# Substitutions in a nanobody designed against thioredoxin 1

An exposed tryptophan beside the active-site cysteines was the most distinctive residue of the site on the target, thioredoxin 1. The binder was a 120-residue nanobody. All structures and outcomes below were computed, and none was measured in an experiment.

Target sequence: MAGTLKHVTDDSFEQDVLKNDKPVLVDFWAAWCGPCRQIAPSLEAIAAEYGDKIEIVKLNIDENPGTAAKYGVMSIPTLNVYQGGEVAKTIVGAKPKAAIVRDLEDFIAD

Starting design: EVQLLESGGGEVQPGGSLRLSCAASGFTFSDYYMSWYRQAPGKQREWVSVILSSGSTYYAESVKGRFTISRDNAKNTLYLQMSSLRAEDTAVYYCARHDTTDDDVLVSSWGQGTLVTVKP

The two are predicted to dock like this:
Amino acid sequence: MAGTLKHVTDDSFEQDVLKNDKPVLVDFWAAWCGPCRQIAPSLEAIAAEYGDKIEIVKLNIDENPGTAAKYGVMSIPTLNVYQGGEVAKTIVGAKPKAAIVRDLEDFIAD
Amino acid sequence: EVQLLESGGGEVQPGGSLRLSCAASGFTFSDYYMSWYRQAPGKQREWVSVILSSGSTYYAESVKGRFTISRDNAKNTLYLQMSSLRAEDTAVYYCARHDTTDDDVLVSSWGQGTLVTVKP
Repeated sequence: MAGTLKHVTDDSFEQDVLKNDKPVLVDFWAAWCGPCRQIAPSLEAIAAEYGDKIEIVKLNIDENPGTAAKYGVMSIPTLNVYQGGEVAKTIVGAKPKAAIVRDLEDFIAD
Repeated sequence: EVQLLESGGGEVQPGGSLRLSCAASGFTFSDYYMSWYRQAPGKQREWVSVILSSGSTYYAESVKGRFTISRDNAKNTLYLQMSSLRAEDTAVYYCARHDTTDDDVLVSSWGQGTLVTVKP
């Protein structure tokens, strides 16, 4: 089976996300969130296709409330793209894979 | 108007039990996911447990096996049965309502909180 996306935490967020040389898409999710489960296969597929251009990681908002609070995440799923230590894009709510890829075009296009 | 009113907090010895209640009004209670959060002094508010409209339940790892969330849809009341309480369970406990859509889940309403103190 394909590997699981990396999970980041309040403690690891600065190093894994903010100081990352690549853009990083952070999936803010919770286990009981149906729409969060709905997009998970799409995120796995995007990571497999575009992993050389963008890293995709998951952050459980209930276990890591500090980061969710810092970035004002009150709706899940929320996908924040971090580039150079700043939020470059926010995608709120579940979308089909093709729509997510379209929203990410500035980060994955040649 | 959505209203969530918690009660049942108090002081308890380690190993003790408490039952929290949240009286809900102003919405069709049975249609919504309901949850408990808590905030310890000097810490961020953290999720404790959720009960879905289906009745399915989920728990934070730190409380599994000790806390039981339940709901009584006829009484519009959410419950949290807390057992085997520890000093680290000391916090203000909040009732929360989640709005769900096909695309997301969000906390839309909070109660005022009820204080649980577990004596050291």

Residues were numbered sequentially along each chain, without an antibody numbering scheme. At the start, binder W47, V50, Y58 and H98 surrounded target W32. The binder's third hypervariable loop, CDR3, also ran past target S75, I76 and A94. Each variant was built on and compared with the working design, meaning the best design up to that point.

(1) Our model estimated that H98→K diminished binding. The CDR3 histidine had rested against target W32, but the lysine variant could not be placed reliably on the target. A flexible, charged chain may have been a poor replacement for the ring, and H98 was retained.

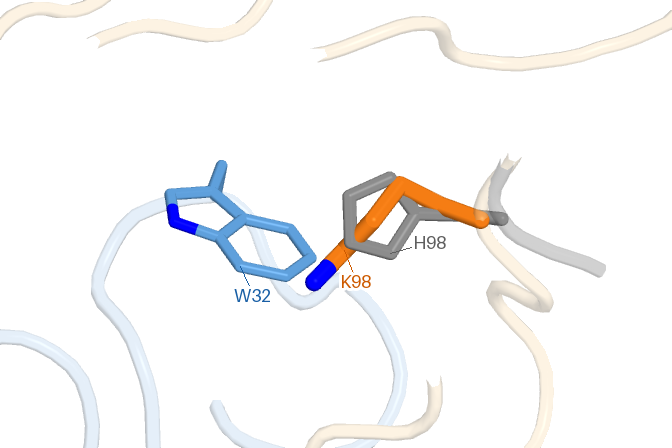
H98→K beside target W32, overlaid on the earlier design's pose, with the old side chain gray, the new one orange and the target blue. The close-ups each come from a single predicted structure, whose polar contacts are dashed; the description keeps to bonds found in a majority of the models.

(2) The Y58→K substitution compromised predicted affinity and was dropped. This CDR2 tyrosine had also lain against target W32, and lysine again left the binding geometry uncertain. Loss of a flat packing surface was a plausible cause.

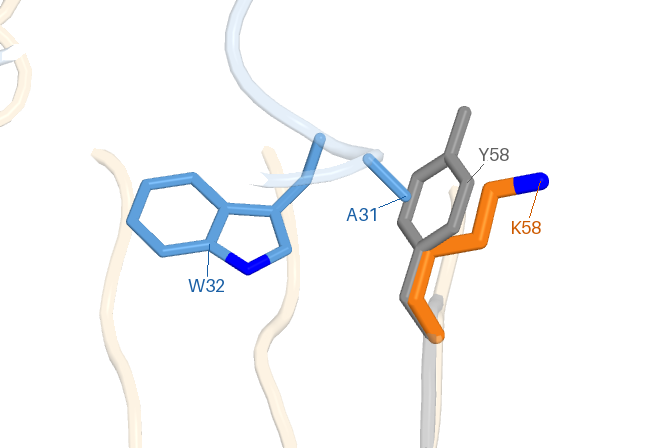
Y58→K near target A31 and W32, overlaid on the earlier design's pose.

(3) Together, V105→S and L106→K in CDR3 weakened modelled affinity, and neither was kept. Binder V105 had touched target W32 and C33 and formed a backbone hydrogen bond with target I76, while binder L106 had leaned on target S75. No dependable pose emerged, and the two effects could not be separated.

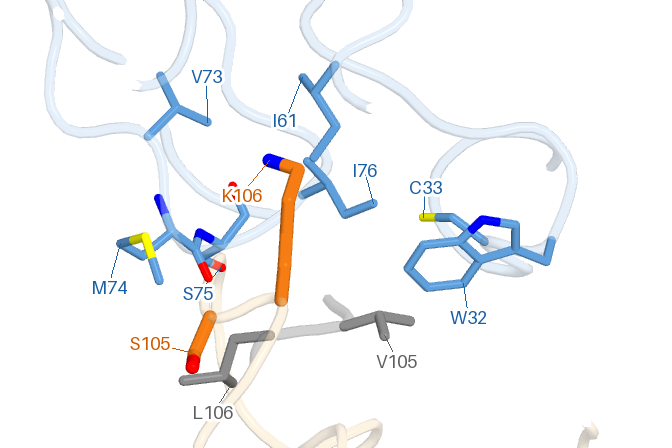
V105→S and L106→K overlaid on the earlier design's pose, near target W32, C33, M74, S75 and I76.

(4) Binding was evaluated for L106→S alone, which was predicted to help. Serine lay against target S75 just as leucine had, so the contacts offered no direct explanation. A small polar group may have better suited the neighboring hydroxyl and backbone. S106 entered the working design.

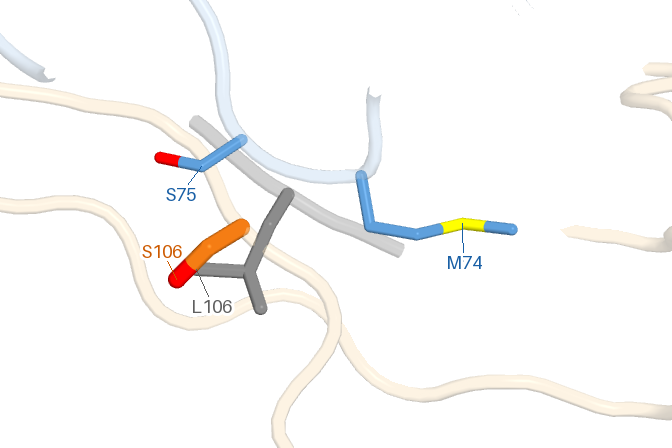
L106→S beside target M74 and S75.

(5) Our model estimated that D104→W boosted binding. This CDR3 position exchanged a hydrogen bond to target S75 for packing against it. Elsewhere, binder L52 lost contact with target W32, binder V105 with target C33, and binder V107 lost a backbone hydrogen bond to target M74. Adding a broad ring or removing a charge presumably outweighed these losses, and W104 was carried forward.

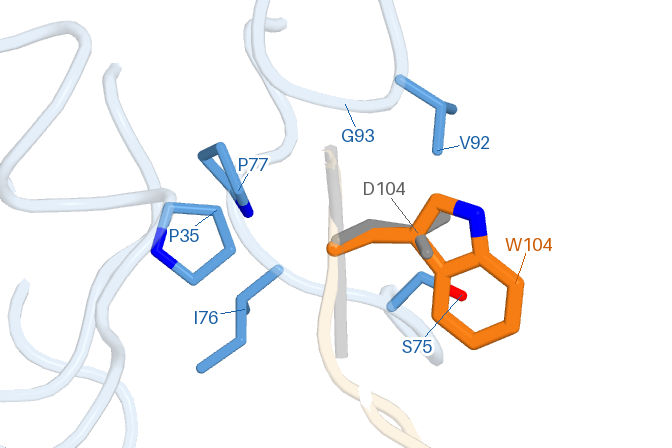
D104→W among target P35, S75, I76, P77, V92 and G93.

(6) The S106→F substitution severely compromised predicted affinity, so serine stayed. Both side chains contacted target S75, leaving the size of the drop unexplained. A bulky nonpolar ring may have fitted poorly against this polar edge of the target.

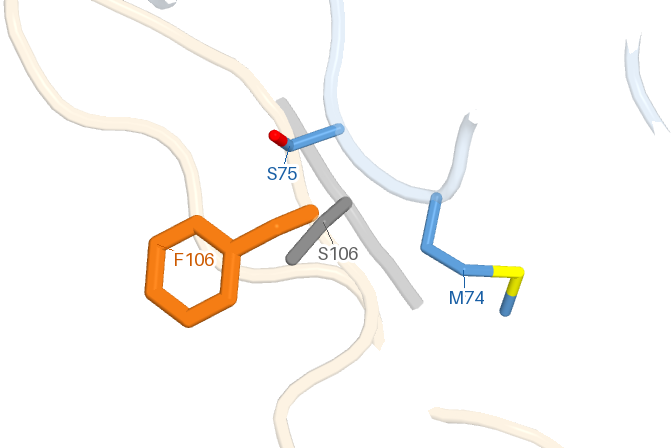
S106→F beside target M74 and S75.

(7) For D103→E, modelled affinity improved, and the glutamate was adopted. The backbone hydrogen bond from this CDR3 position to target A94 persisted, while binder S106 gained a hydrogen bond to the backbone of target M74. The benefit may therefore have been indirect, through a small adjustment of the loop.

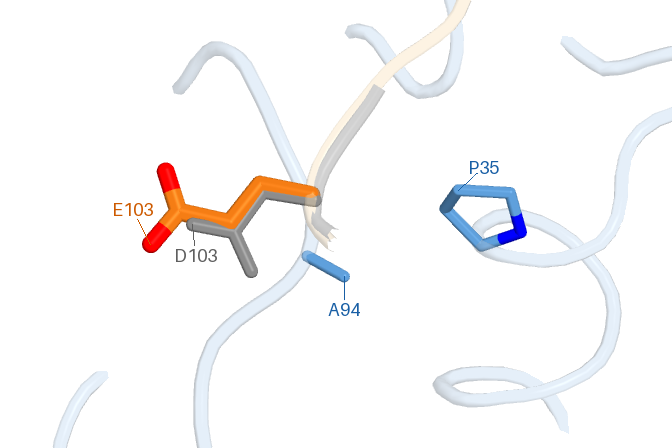
D103→E near target P35 and A94.

(8) Binding was evaluated for V50→I with Y58→H, a pair predicted to hurt it. Both CDR2 positions still touched target W32. The larger aliphatic group or the smaller, more polar ring might have fitted less well, but neither was tested alone. Both were discarded.

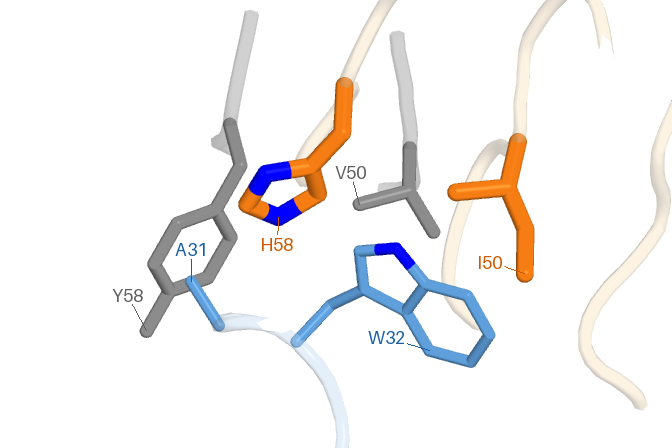
V50→I and Y58→H near target A31 and W32.

(9) Our model estimated that H98→L greatly diminished binding. Leucine only grazed target W32, where histidine had packed, and binder Y33 in CDR1 also lost its contact with that ring. Hydrophobicity alone was apparently insufficient without a matching shape. H98 remained.

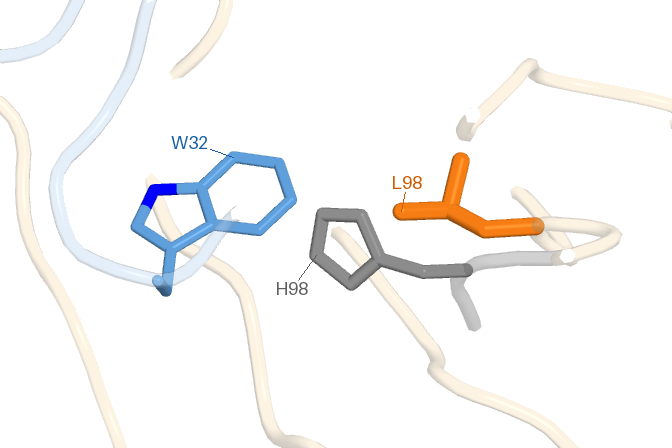
H98→L beside target W32.

(10) The W104→L substitution compromised predicted affinity and was set aside. The tryptophan by then only brushed the target, whereas leucine packed against target S75, I76 and V92, and binder Y37, Q44 and L52 gained contacts. However, binder H98 parted from target W32, and binder S106 lost its hydrogen bond to target M74. These losses may have mattered more than the added packing.

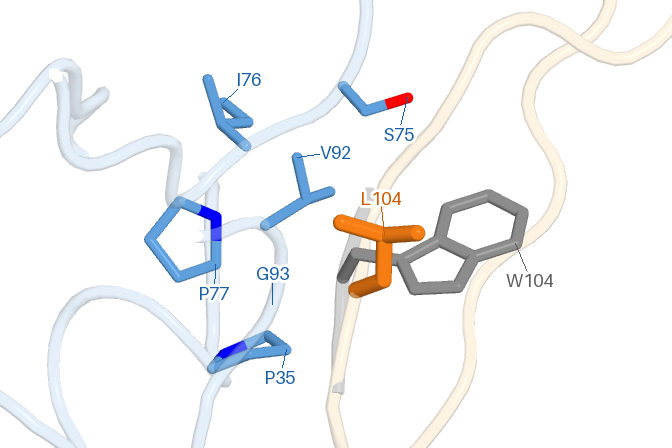
W104→L among target P35, S75, I76, P77, V92 and G93.

(11) In combination, Y58→W and H98→I improved modelled affinity, and both joined the working design. Each position kept its contact with target W32, and the larger ring of binder W58 also reached target A31. Binder V105 gained packing against target C33 and I76. A closer nonpolar fit was a likely reason, although neither substitution could be credited individually.

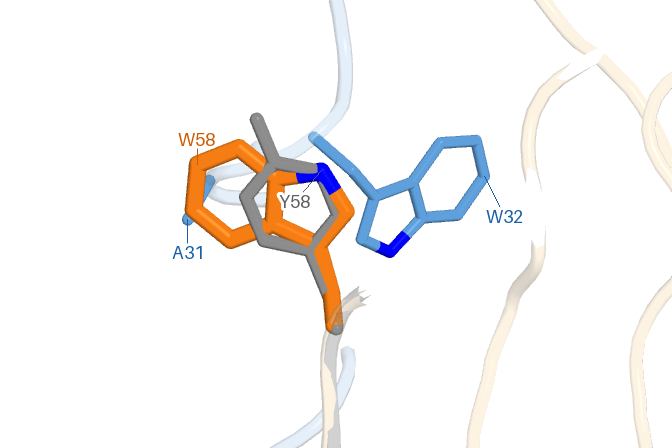
Y58→W near target A31 and W32.

(12) Binding was evaluated for S106→N, which neither helped nor hurt appreciably in the prediction. Asparagine preserved the packing and hydrogen bond with target S75 but lacked the bond to the backbone of target M74. Another compact polar residue thus seemed adequate, and serine was left in place.

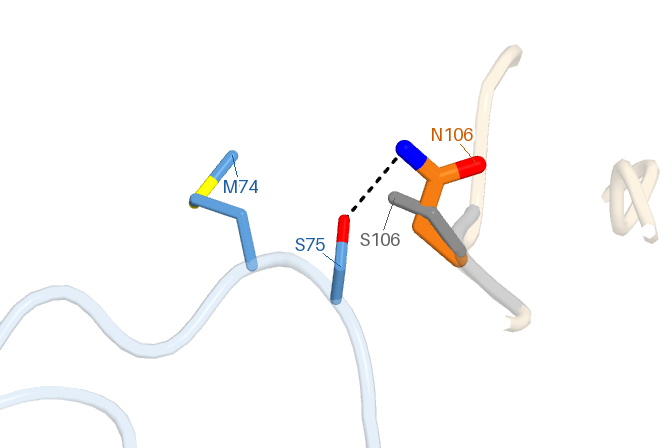
S106→N beside target M74 and S75.

(13) Our model estimated that W58→V with T101→R sharply diminished binding, and the pair was dropped. Valine still met target W32 but no longer reached target A31, while CDR3 position 101 only skimmed target P35 before and after. Binder Y33 lost contact with target W32, and binder S106 lost its bond to target M74. The contacts suggested the missing ring as the cause without excluding the arginine.

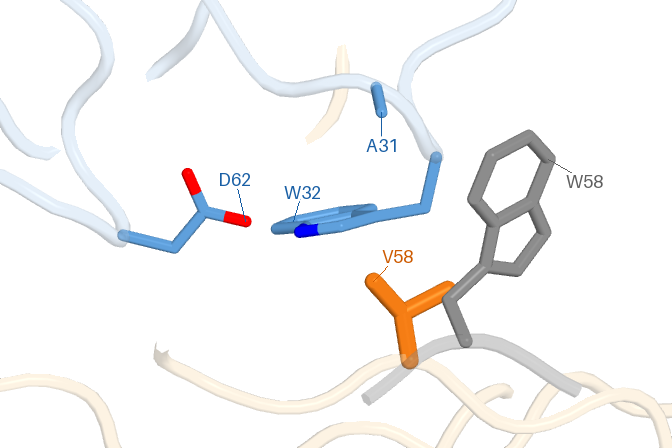
W58→V near target A31, W32 and D62.

(14) The V50→Y and L52→R substitutions in CDR2 severely compromised predicted affinity. Tyrosine touched target W32 as valine had, but binder Y33 and I98 lost that contact, and binder W58 parted from target A31. Binder L52 had lacked a steady partner, and its replacement put a positive charge near target R37. Crowding and repulsion may both have contributed, and neither change was kept.

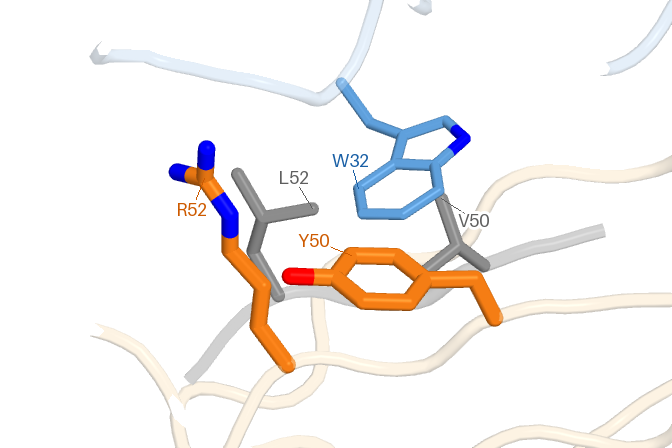
V50→Y and L52→R near target W32.

(15) For E103→R, modelled affinity was essentially unchanged, and glutamate stayed. The backbone hydrogen bond to target A94 survived, and binder framework residue Q44 gained contact with target G66. Tolerance of a charge reversal was consistent with a position that engaged the target through its main chain.

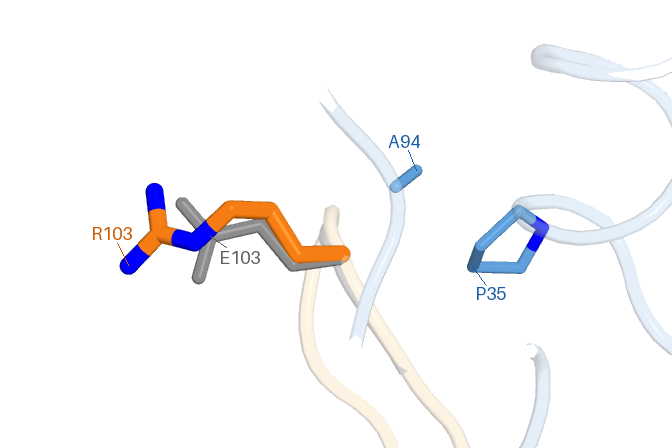
E103→R near target P35 and A94.

(16) Binding was evaluated for L52→F with S106→Y, which together were predicted to hurt it. Phenylalanine reached target W32 as binder Y33 lost that contact, and binder Q44 and W104 gained packing on target P65 and G93, respectively. Tyrosine still touched target S75 but made neither of serine's hydrogen bonds. Their loss may have outweighed the new packing, and the pair was discarded.

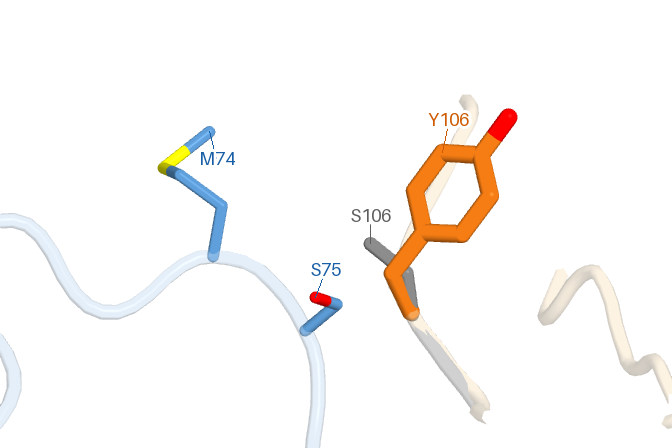
S106→Y beside target M74 and S75.

(17) Our model estimated that E103→L with V105→I diminished binding, so neither was adopted. Both backbone hydrogen bonds remained, leucine added packing against target A94, and isoleucine matched valine's contacts with target W32, C33 and I76. The contacts did not explain the decline.

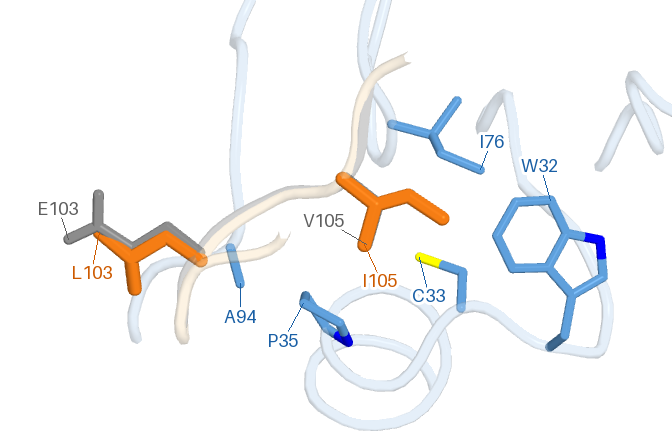
E103→L and V105→I near target W32, C33, P35, I76 and A94.

The best design overall was variant 11, which carried Y58→W, H98→I, D103→E, D104→W and L106→S. Its predicted binding was far better than that of the starting design, and its interface was modelled with confidence.

Final design: EVQLLESGGGEVQPGGSLRLSCAASGFTFSDYYMSWYRQAPGKQREWVSVILSSGSTWYAESVKGRFTISRDNAKNTLYLQMSSLRAEDTAVYYCARIDTTDEWVSVSSWGQGTLVTVKP

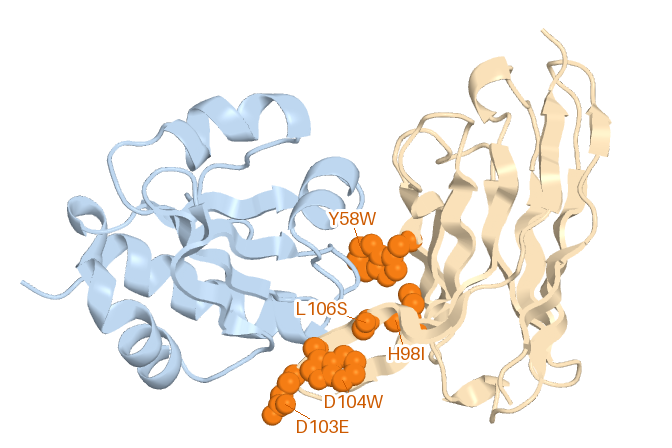
The final complex, with the target pale blue, the binder pale orange and side chains that differ from the start as orange spheres.

Overall, the predictions favored a closely fitted aromatic and aliphatic pocket around target W32, formed by binder Y33, W47, V50, W58 and I98. Tryptophan at 58 and isoleucine at 98 were favored as a pair. Variants with lysine at either position, leucine at 98, a smaller residue at 58 or a larger one at 50 fared worse, though several carried a second substitution. The same caution applied to arginine at binder position 52, near target R37.

Along CDR3, the predictions favored retaining the backbone hydrogen bonds from binder 103 to target A94 and from binder V105 to target I76. Position 103 accepted a long side chain of either charge, and 104 preferred tryptophan to aspartate or leucine despite its light contact. Position 106 did best with a small polar residue able to hydrogen-bond to target S75, and worse with leucine or an aromatic ring. Extra contacts did not improve predicted binding when they came with disruption of the pocket around target W32 and the hydrogen bonding of binder S106.